Reshaping a nanobody against a LytTr family regulator

The binder, a nanobody, covers a mixed surface on a LytTr family transcriptional regulator from Lactobacillales: a loop with an acidic side chain, a short helix running into a strand, and the leucine-bearing end of the chain.

Target sequence: MEILPVKTAVRTELLRVSDLILVDVDGTSLILETTNGRLNTTDRLYKFREHLANPDFVQVSKHALININHLKSLENSFSGNMLAMLTNDVTTNVSRRYLSDLEKALGL

Starting nanobody: EVQLVESGGGLVQAGGSLRLFCAASGFTSSSRIDAWLRQAPGKRREWVALIFAGDGTSYADSVKDRFTISRDNAKNTVSLQMNSLKPEDTAIYFCARREPGRPPLWGQGTQVTVSS

The two are predicted to dock like this:
């Protein structure tokens, strides 16, 4: 079981990595969507990804990293991007530039 | 070592149906992701159908409403029901599997030929 400490504004939370659904950039901070709710931390997406170092997490846009174990469906969108539907009704766009990385991680 | 083996391929008339099976040896997780891909002569391999952890599915537009992916975790199998087959569905079909924390695995493929 992998545990990730996450520094929030009020305390350090211990996050089980399997509970992490989406990491999304919000200005100078990251929004972490988890099975137990949302956490915010001040960090850069690339640094967070390096510390996480987990092959189940795939960057799907300039601003978002998803846990493919929480992926429920992929749907086409108007702009040629795809929409990733995740656990707890969380969604995020998969931009065209990143689609091949997601496909490779899925074995496609 | 986990190994994936496809079966159920063959020759079928246009408009007909086939059911492909993918059997896995060894350990499997209920949180795995399974897929079917295909490669037609002279073309790049393309994905056909996905089934995610939690049993959500996605299909390529070219097969939507004609093909159905399903899995049986007790038998450690994945299947692809292919209905209303067309000559353009002719290809080698591969199953693929992604276990949590592990790289994807592929089978050797099974030939499907749809005659007009």
């Amino acid at each position: 079981m992998e545990i990730l400490p996450v520094k929030t504004a009020v305390r350090t939370e211990l996050l089980r990595v399997s509970d992490l659904i989406l990491v999304d950039v919000d200005g100078t901070s990251l929004i972490l969507e988890t099975t137990n709710g949302r956490l915010n931390t001040t960090d850069r997406l690339y640094k967070f990804r390096e510390h996480l170092a987990n092959p189940d997490f795939v960057q799907v846009s300039k601003h978002a990293l998803i846990n493919i174990n929480h992926l429920k469906s992929l749907e086409n969108s108007f702009s040629g991007n795809m929409l990733a539907m995740l656990t707890n009704d969380v969604t995020t766009n998969v931009s065209r530039r990143y689609l091949s990385d997601l496909e490779k991680a899925l074995g496609l | 070592e986990v190994q994936l083996v496809e079966s159920g391929g063959g020759l079928v008339q246009a408009g007909g149906s086939l059911r492909l099976f993918c059997a896995a040896s060894g350990f499997t997780s209920s949180s795995r992701i399974d897929a079917w891909l295909r490669q037609a002569p002279g073309k790049r391999r393309e994905w056909v159908a996905l089934i995610f952890a939690g049993d959500g599915t996605s299909y390529a537009d070219s097969v939507k409403d004609r093909f159905t992916i399903s899995r049986d975790n007790a038998k450690n199998t994945v299947s692809l029901q292919m209905n209303s087959l067309k000559p353009e569905d002719t290809a080698i079909y591969f199953c693929a599997r992604r276990e949590p924390g592990r790289p994807p695995l592929w089978g050797q493929g099974t030939q499907v030929t749809v005659s007009s």

Both chains are numbered sequentially, without an antibody numbering scheme. All structures and binding outcomes here are predictions from a modeled interface, not measurements.

At the start, the binder's CDR3 meets the loop around target Asp56, CDR2 lies along target Leu71 to Leu74, and framework residues help cover target Gly107 and Leu108. Each candidate carries substitutions in the binder and is compared with the parent sequence, the best design up to that point.

What happens with A53V, G56R and R98Y together?

Prediction: The candidate underperforms by a wide margin in silico, with no reliable docking. In the parent, binder Ala53 and Gly56 only graze the target, whereas Arg98 forms a salt bridge with target Asp56, hydrogen-bonds to the target Pro55 backbone and rests against target Ile68. Tyrosine cannot supply that charge, a plausible cause, though the other substitutions may contribute.

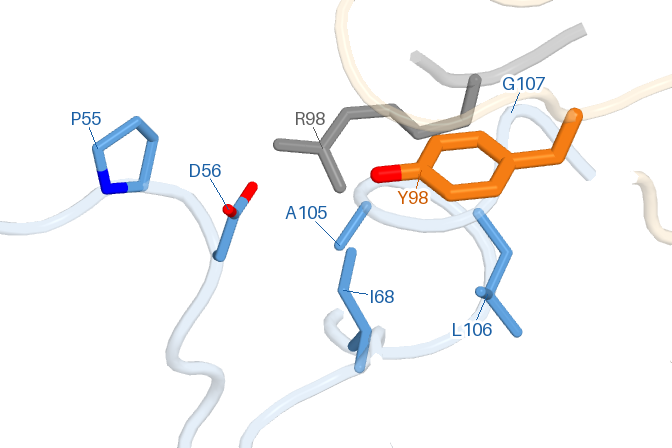
R98Y near target Pro55, Asp56 and Ile68, with the old side chain gray, the new one orange and target residues blue. Here and below, any dashes link polar atoms that lie close in one sampled model; the discussion ignores those that don't recur across predictions.

What does G56N do alone?

Prediction: It underperforms in silico. The new CDR2 asparagine packs against target Lys72, which glycine only brushed. Elsewhere, binder Ile33 loses target Leu106 and binder Phe52 loses target Leu74, so the local gain may not cover the cost in this parent.

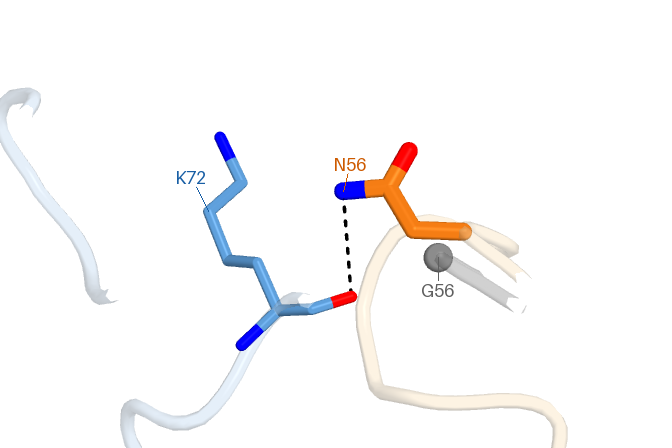
G56N beside target Lys72.

How does G54Q fare?

Prediction: This candidate outperforms the parent in silico. The CDR2 glycine had no steady contact, while glutamine hydrogen-bonds to the backbone of target Asn69 and packs against target His70, Lys72 and Thr87. Its length and terminal amide appear to suit this polar patch. G54Q joins the parent sequence.

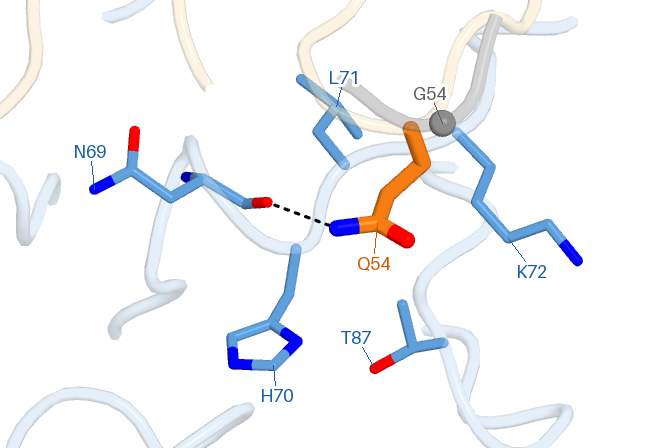
G54Q among target Asn69, His70, Lys72 and Thr87.

What follows from I33V, G56Y and S58A?

Prediction: The trio underperforms badly in silico, and the model finds no dependable placement. Binder Ile33, in CDR1, had packed against target Ile68 and Leu106, and valine shortens that hydrophobic reach. Tyrosine adds bulk near target Lys72, while alanine removes a hydroxyl near target Ser73 and Leu74. Their effects cannot be separated.

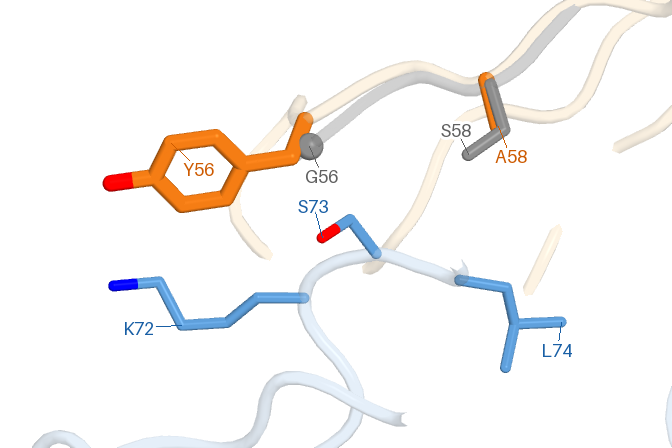
G56Y and S58A, laid onto the parent pose, near target Lys72, Ser73 and Leu74.

What about Q54N, T57L, E99A and P103G?

Prediction: In silico, the result falls far below the parent, with its docking uncertain. Asparagine keeps the amide of binder Gln54 but may be too short to reach the target Asn69 backbone. Binder Thr57 only skimmed target Lys72, and Glu99 and Pro103 had no steady contacts, although replacing them could alter loop shape.

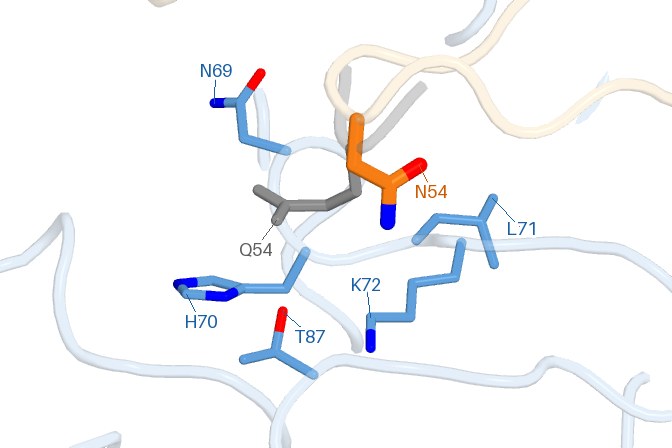
Q54N near target Asn69, His70, Lys72 and Thr87.

How do L50V, G56N, P100S and G101H work together?

Prediction: They outperform the parent by a wide margin in silico. In CDR3, binder Ser100 trades proline's packing on target Asn69 for a hydrogen bond to target Asp56. Binder His101 keeps glycine's backbone bond to that aspartate, adds a hydrogen bond to target Asn54, and packs against target Asn54 and Pro55. Binder Val50 still covers target Leu108, binder Asn56 meets target Lys72, and binder Ser31 gains a bond to target Asn69.

The contacts lost with G56N alone are lost here too, so those losses need not prevent improvement. The new CDR3 bonds are a likely benefit, but no substitution is isolated. All four are carried forward.

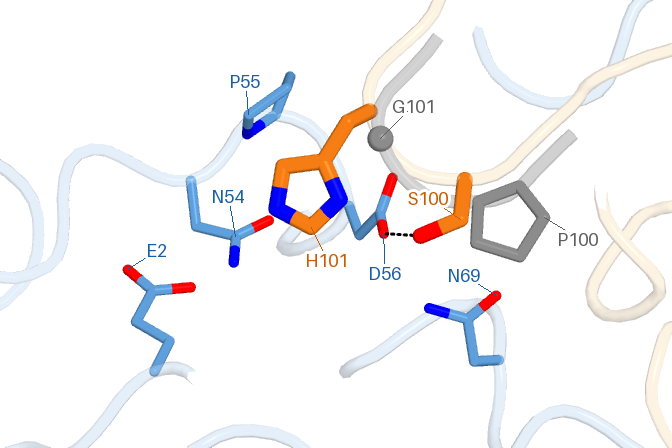
G101H and P100S near target Asn54, Pro55, Asp56 and Asn69.

What is the effect of S58L?

Prediction: The candidate underperforms sharply in silico and has no trustworthy bound arrangement. Binder Ser58 only grazed target Ser73, so lost contacts do not explain a drop this large.

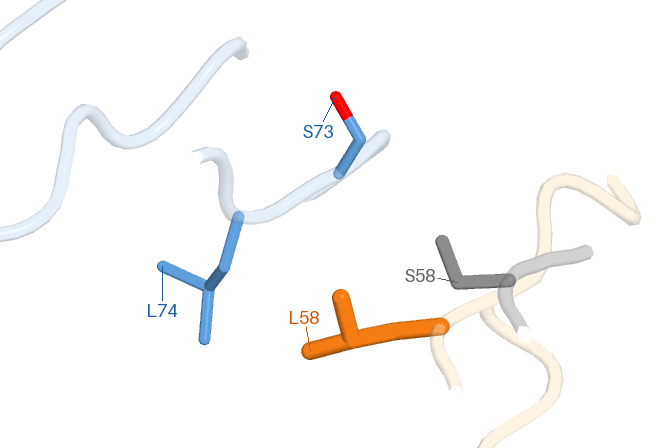
S58L beside target Ser73 and Leu74.

What comes of S58T, R98G, S100L and P104R?

Prediction: Here the design heavily underperforms in silico, without a settled pose. Binder Arg98 and Ser100 both bonded to target Asp56, and Arg98 also reached the backbones of target Pro55 and Ala105. Glycine and leucine side chains can do none of this, a likely source of trouble. Binder Pro104, which rested on target Gly107, and the peripheral Ser58 change too.

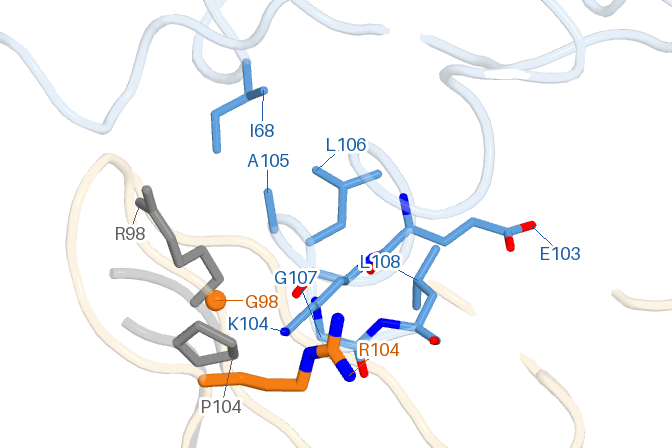
R98G and P104R, laid onto the parent pose, near target Ile68, Ala105 and Gly107.

How does the combination R32P, T57I and S58L do?

Prediction: It outperforms the parent in silico, for reasons the contacts leave unclear. Binder positions 32 and 57 have no steady contact before or after, Leu58 only brushes target Ser73 and Leu74, and binder Ser31 loses its bond to target Asn69. Proline and the branched isoleucine might steady their loops. Since S58L alone did poorly, its effect evidently depends on context. All three enter the parent sequence.

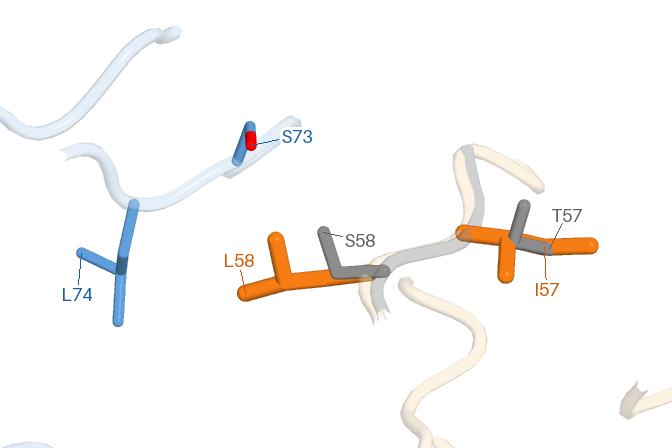
S58L and T57I near target Ser73 and Leu74.

What happens with Q54T, N56W, R98K and P104R?

Prediction: The set underperforms severely in silico, leaving the docking unresolved. Threonine lacks the reach of binder Gln54 toward target Asn69, and tryptophan brings a large ring beside target Lys72. Lysine keeps the charge of binder Arg98 but not the broad guanidinium group that can serve several partners. The proline against target Gly107 also goes, so the cause remains open.

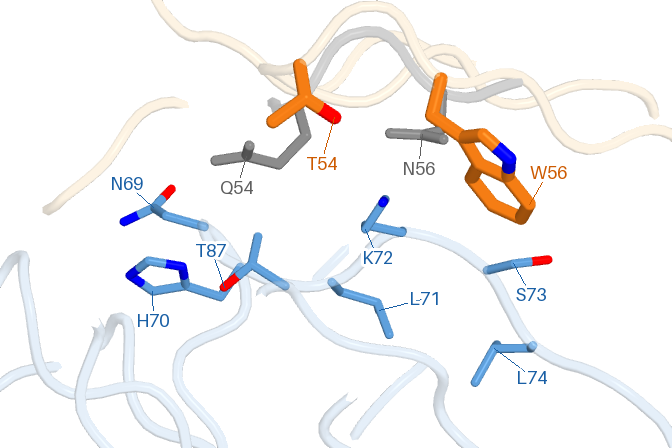
Q54T and N56W, laid onto the parent pose, near target Asn69, Lys72 and Thr87.

How do F52W, A53P, L58A and R98L fare?

Prediction: No convincing complex emerges, and the candidate greatly underperforms in silico. Binder Phe52 lay against target Leu71, Lys72 and Ser73, where tryptophan may be too large. Proline could distort CDR2 where binder Ala53 met target Asn69, and leucine at 98 cannot pair with target Asp56. Binder Leu58 had little contact to lose.

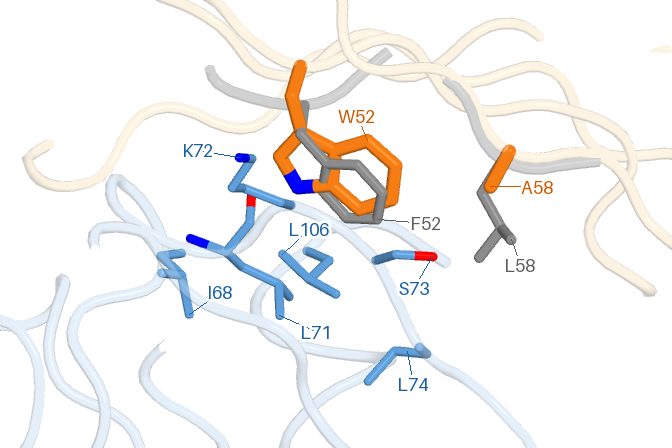
F52W and L58A, laid onto the parent pose, near target Leu71 to Leu74.

What does S100L do by itself?

Prediction: It underperforms drastically in silico, with no reliable placement. Binder Ser100 hydrogen-bonded to target Asp56, and leucine offers only hydrophobic bulk beside that charge. Earlier parents docked with proline here, so crowding may matter as well as the missing bond.

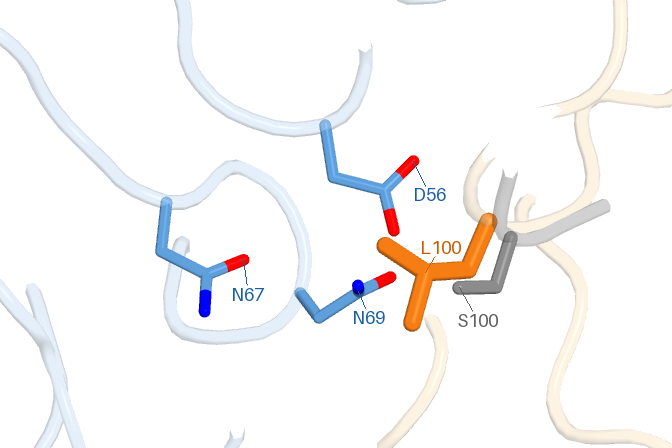
S100L, laid onto the parent pose, near target Asp56, Asn67 and Asn69.

And F52Y?

Prediction: This variant strongly underperforms in silico. Like phenylalanine, tyrosine packs against target Leu71, Lys72 and Ser73, but the binder's pose shifts. The added hydroxyl may not fit the original arrangement, something the unchanged contact partners do not reveal.

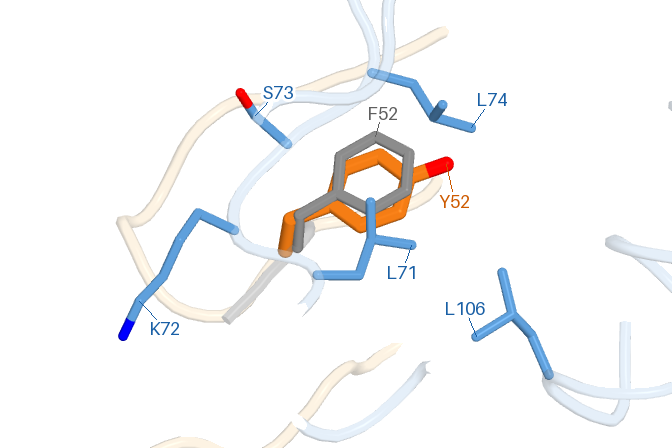
F52Y near target Leu71, Lys72 and Ser73, with the old binder laid onto the new pose.

What results from A35K, F52Y, S100D and H101Q?

Prediction: In silico, the group underperforms by a large margin and lacks a credible pose. F52Y was already costly alone. In addition, aspartate at binder position 100 could repel target Asp56, glutamine removes the ring that met target Asn54, and lysine puts a charge where binder Ala35 grazed the hydrophobic target Leu108.

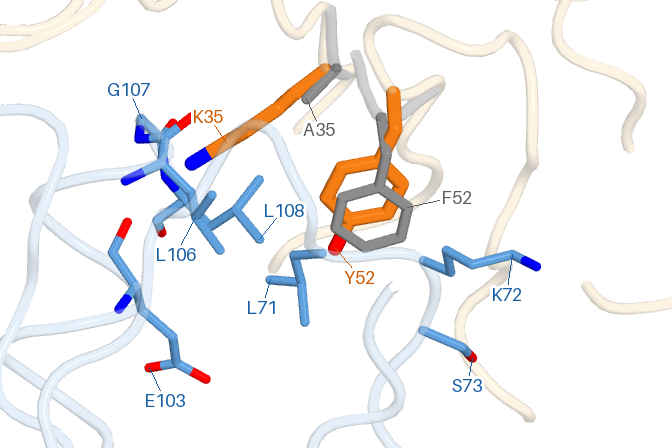
F52Y and A35K, laid onto the parent pose, near target Leu71, Lys72 and Leu108.

What if Q54G, N56G, L58S and S100P restore their starting residues?

Prediction: The candidate underperforms in silico. Binder Gly54 loses all of glutamine's steady contacts, Gly56 only brushes target Lys72, and Pro100 gives up the bond to target Asp56. Binder Ser58 gains a bond to the target Leu74 backbone and Phe52 reaches target Leu106, apparently too little in return. This agrees with the earlier gain from G54Q.

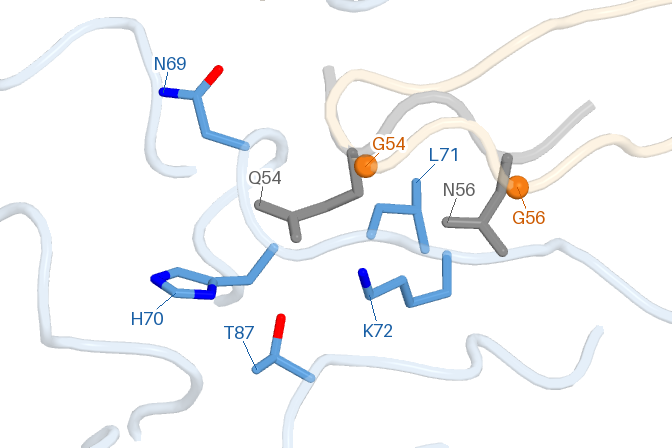
Q54G and N56G near target Asn69, His70, Lys72 and Thr87.

How does H101Y compare?

Prediction: It falls well short of the parent in silico. Binder His101 bonded to target Asn54 and, through its backbone, to target Asp56. Tyrosine instead packs against target Asn69 and bonds to it through the backbone, while binder Ala53 loses target Asn69 and binder Gln54 loses target His70 and Thr87. The larger ring seems to relocate and disturb CDR2.

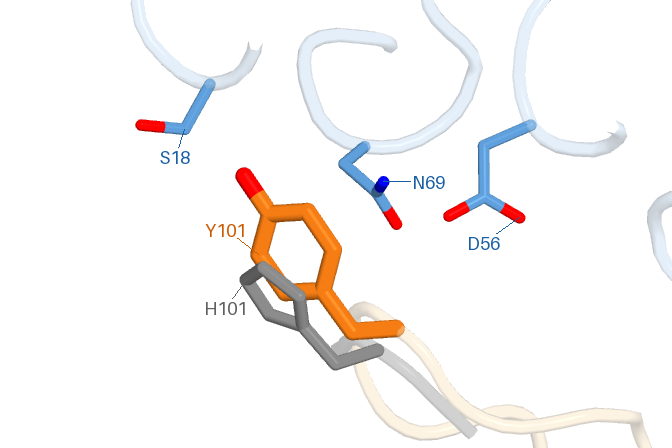
H101Y near target Asp56 and Asn69, with the old binder laid onto the new pose.

What do I33F, L58I, R98I and S100G produce?

Prediction: The design underperforms markedly in silico, and its docking is unreliable. The side chains at binder positions 98 and 100 can no longer bond to target Asp56, and phenylalanine may crowd target Ile68 and Leu106, where binder Ile33 sat. Binder Leu58 was peripheral. No single cause can be assigned.

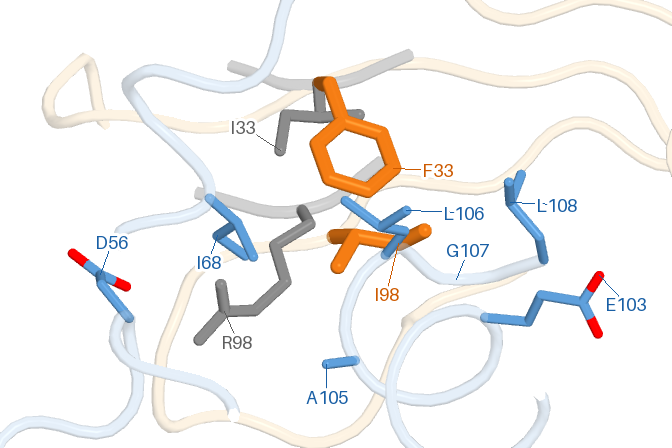
R98I and I33F, laid onto the parent pose, near target Asp56, Ile68 and Leu106.

The best design overall carries R32P, L50V, G54Q, G56N, T57I, S58L, P100S and G101H. It far outperforms the starting nanobody in silico, and its interface is predicted with confidence.

Final nanobody: EVQLVESGGGLVQAGGSLRLFCAASGFTSSSPIDAWLRQAPGKRREWVAVIFAQDNILYADSVKDRFTISRDNAKNTVSLQMNSLKPEDTAIYFCARRESHRPPLWGQGTQVTVSS

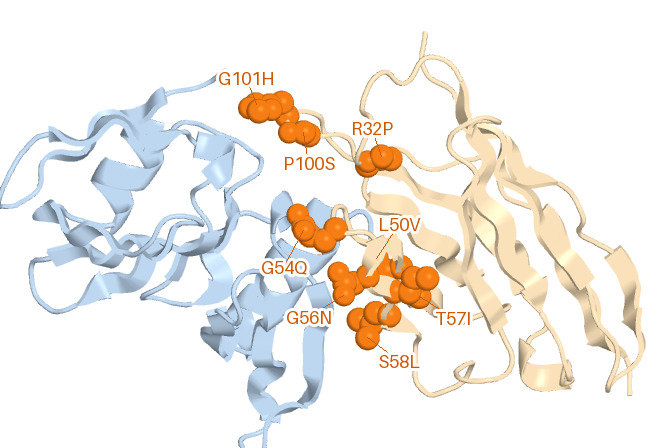
The final complex, with the target pale blue, the binder pale orange and side chains that differ from the start as orange spheres.

The predictions favor a binder that surrounds target Asp56 with polar partners: arginine at 98 for the salt bridge and nearby backbone bonds, a small hydroxyl at 100, and histidine at 101 reaching target Asn54. Every candidate lacking Arg98 does much worse, though each has other substitutions too. In CDR2, they favor glutamine's long amide at 54, reaching the target Asn69 backbone, and phenylalanine at 52 against target Leu71 to Ser73. The best model also keeps hydrophobic cover, with binder Ile33 on target Ile68 and Leu106, binder Leu37, Trp47 and Val50 on target Leu108, and binder Pro104 and Trp106 on target Gly107.

The clearest choices to avoid, by these predictions, are tyrosine at binder position 52 or 101 and leucine at 100. Binder Asn56 and Leu58 appear acceptable only alongside other substitutions, so neither should be assumed to help alone.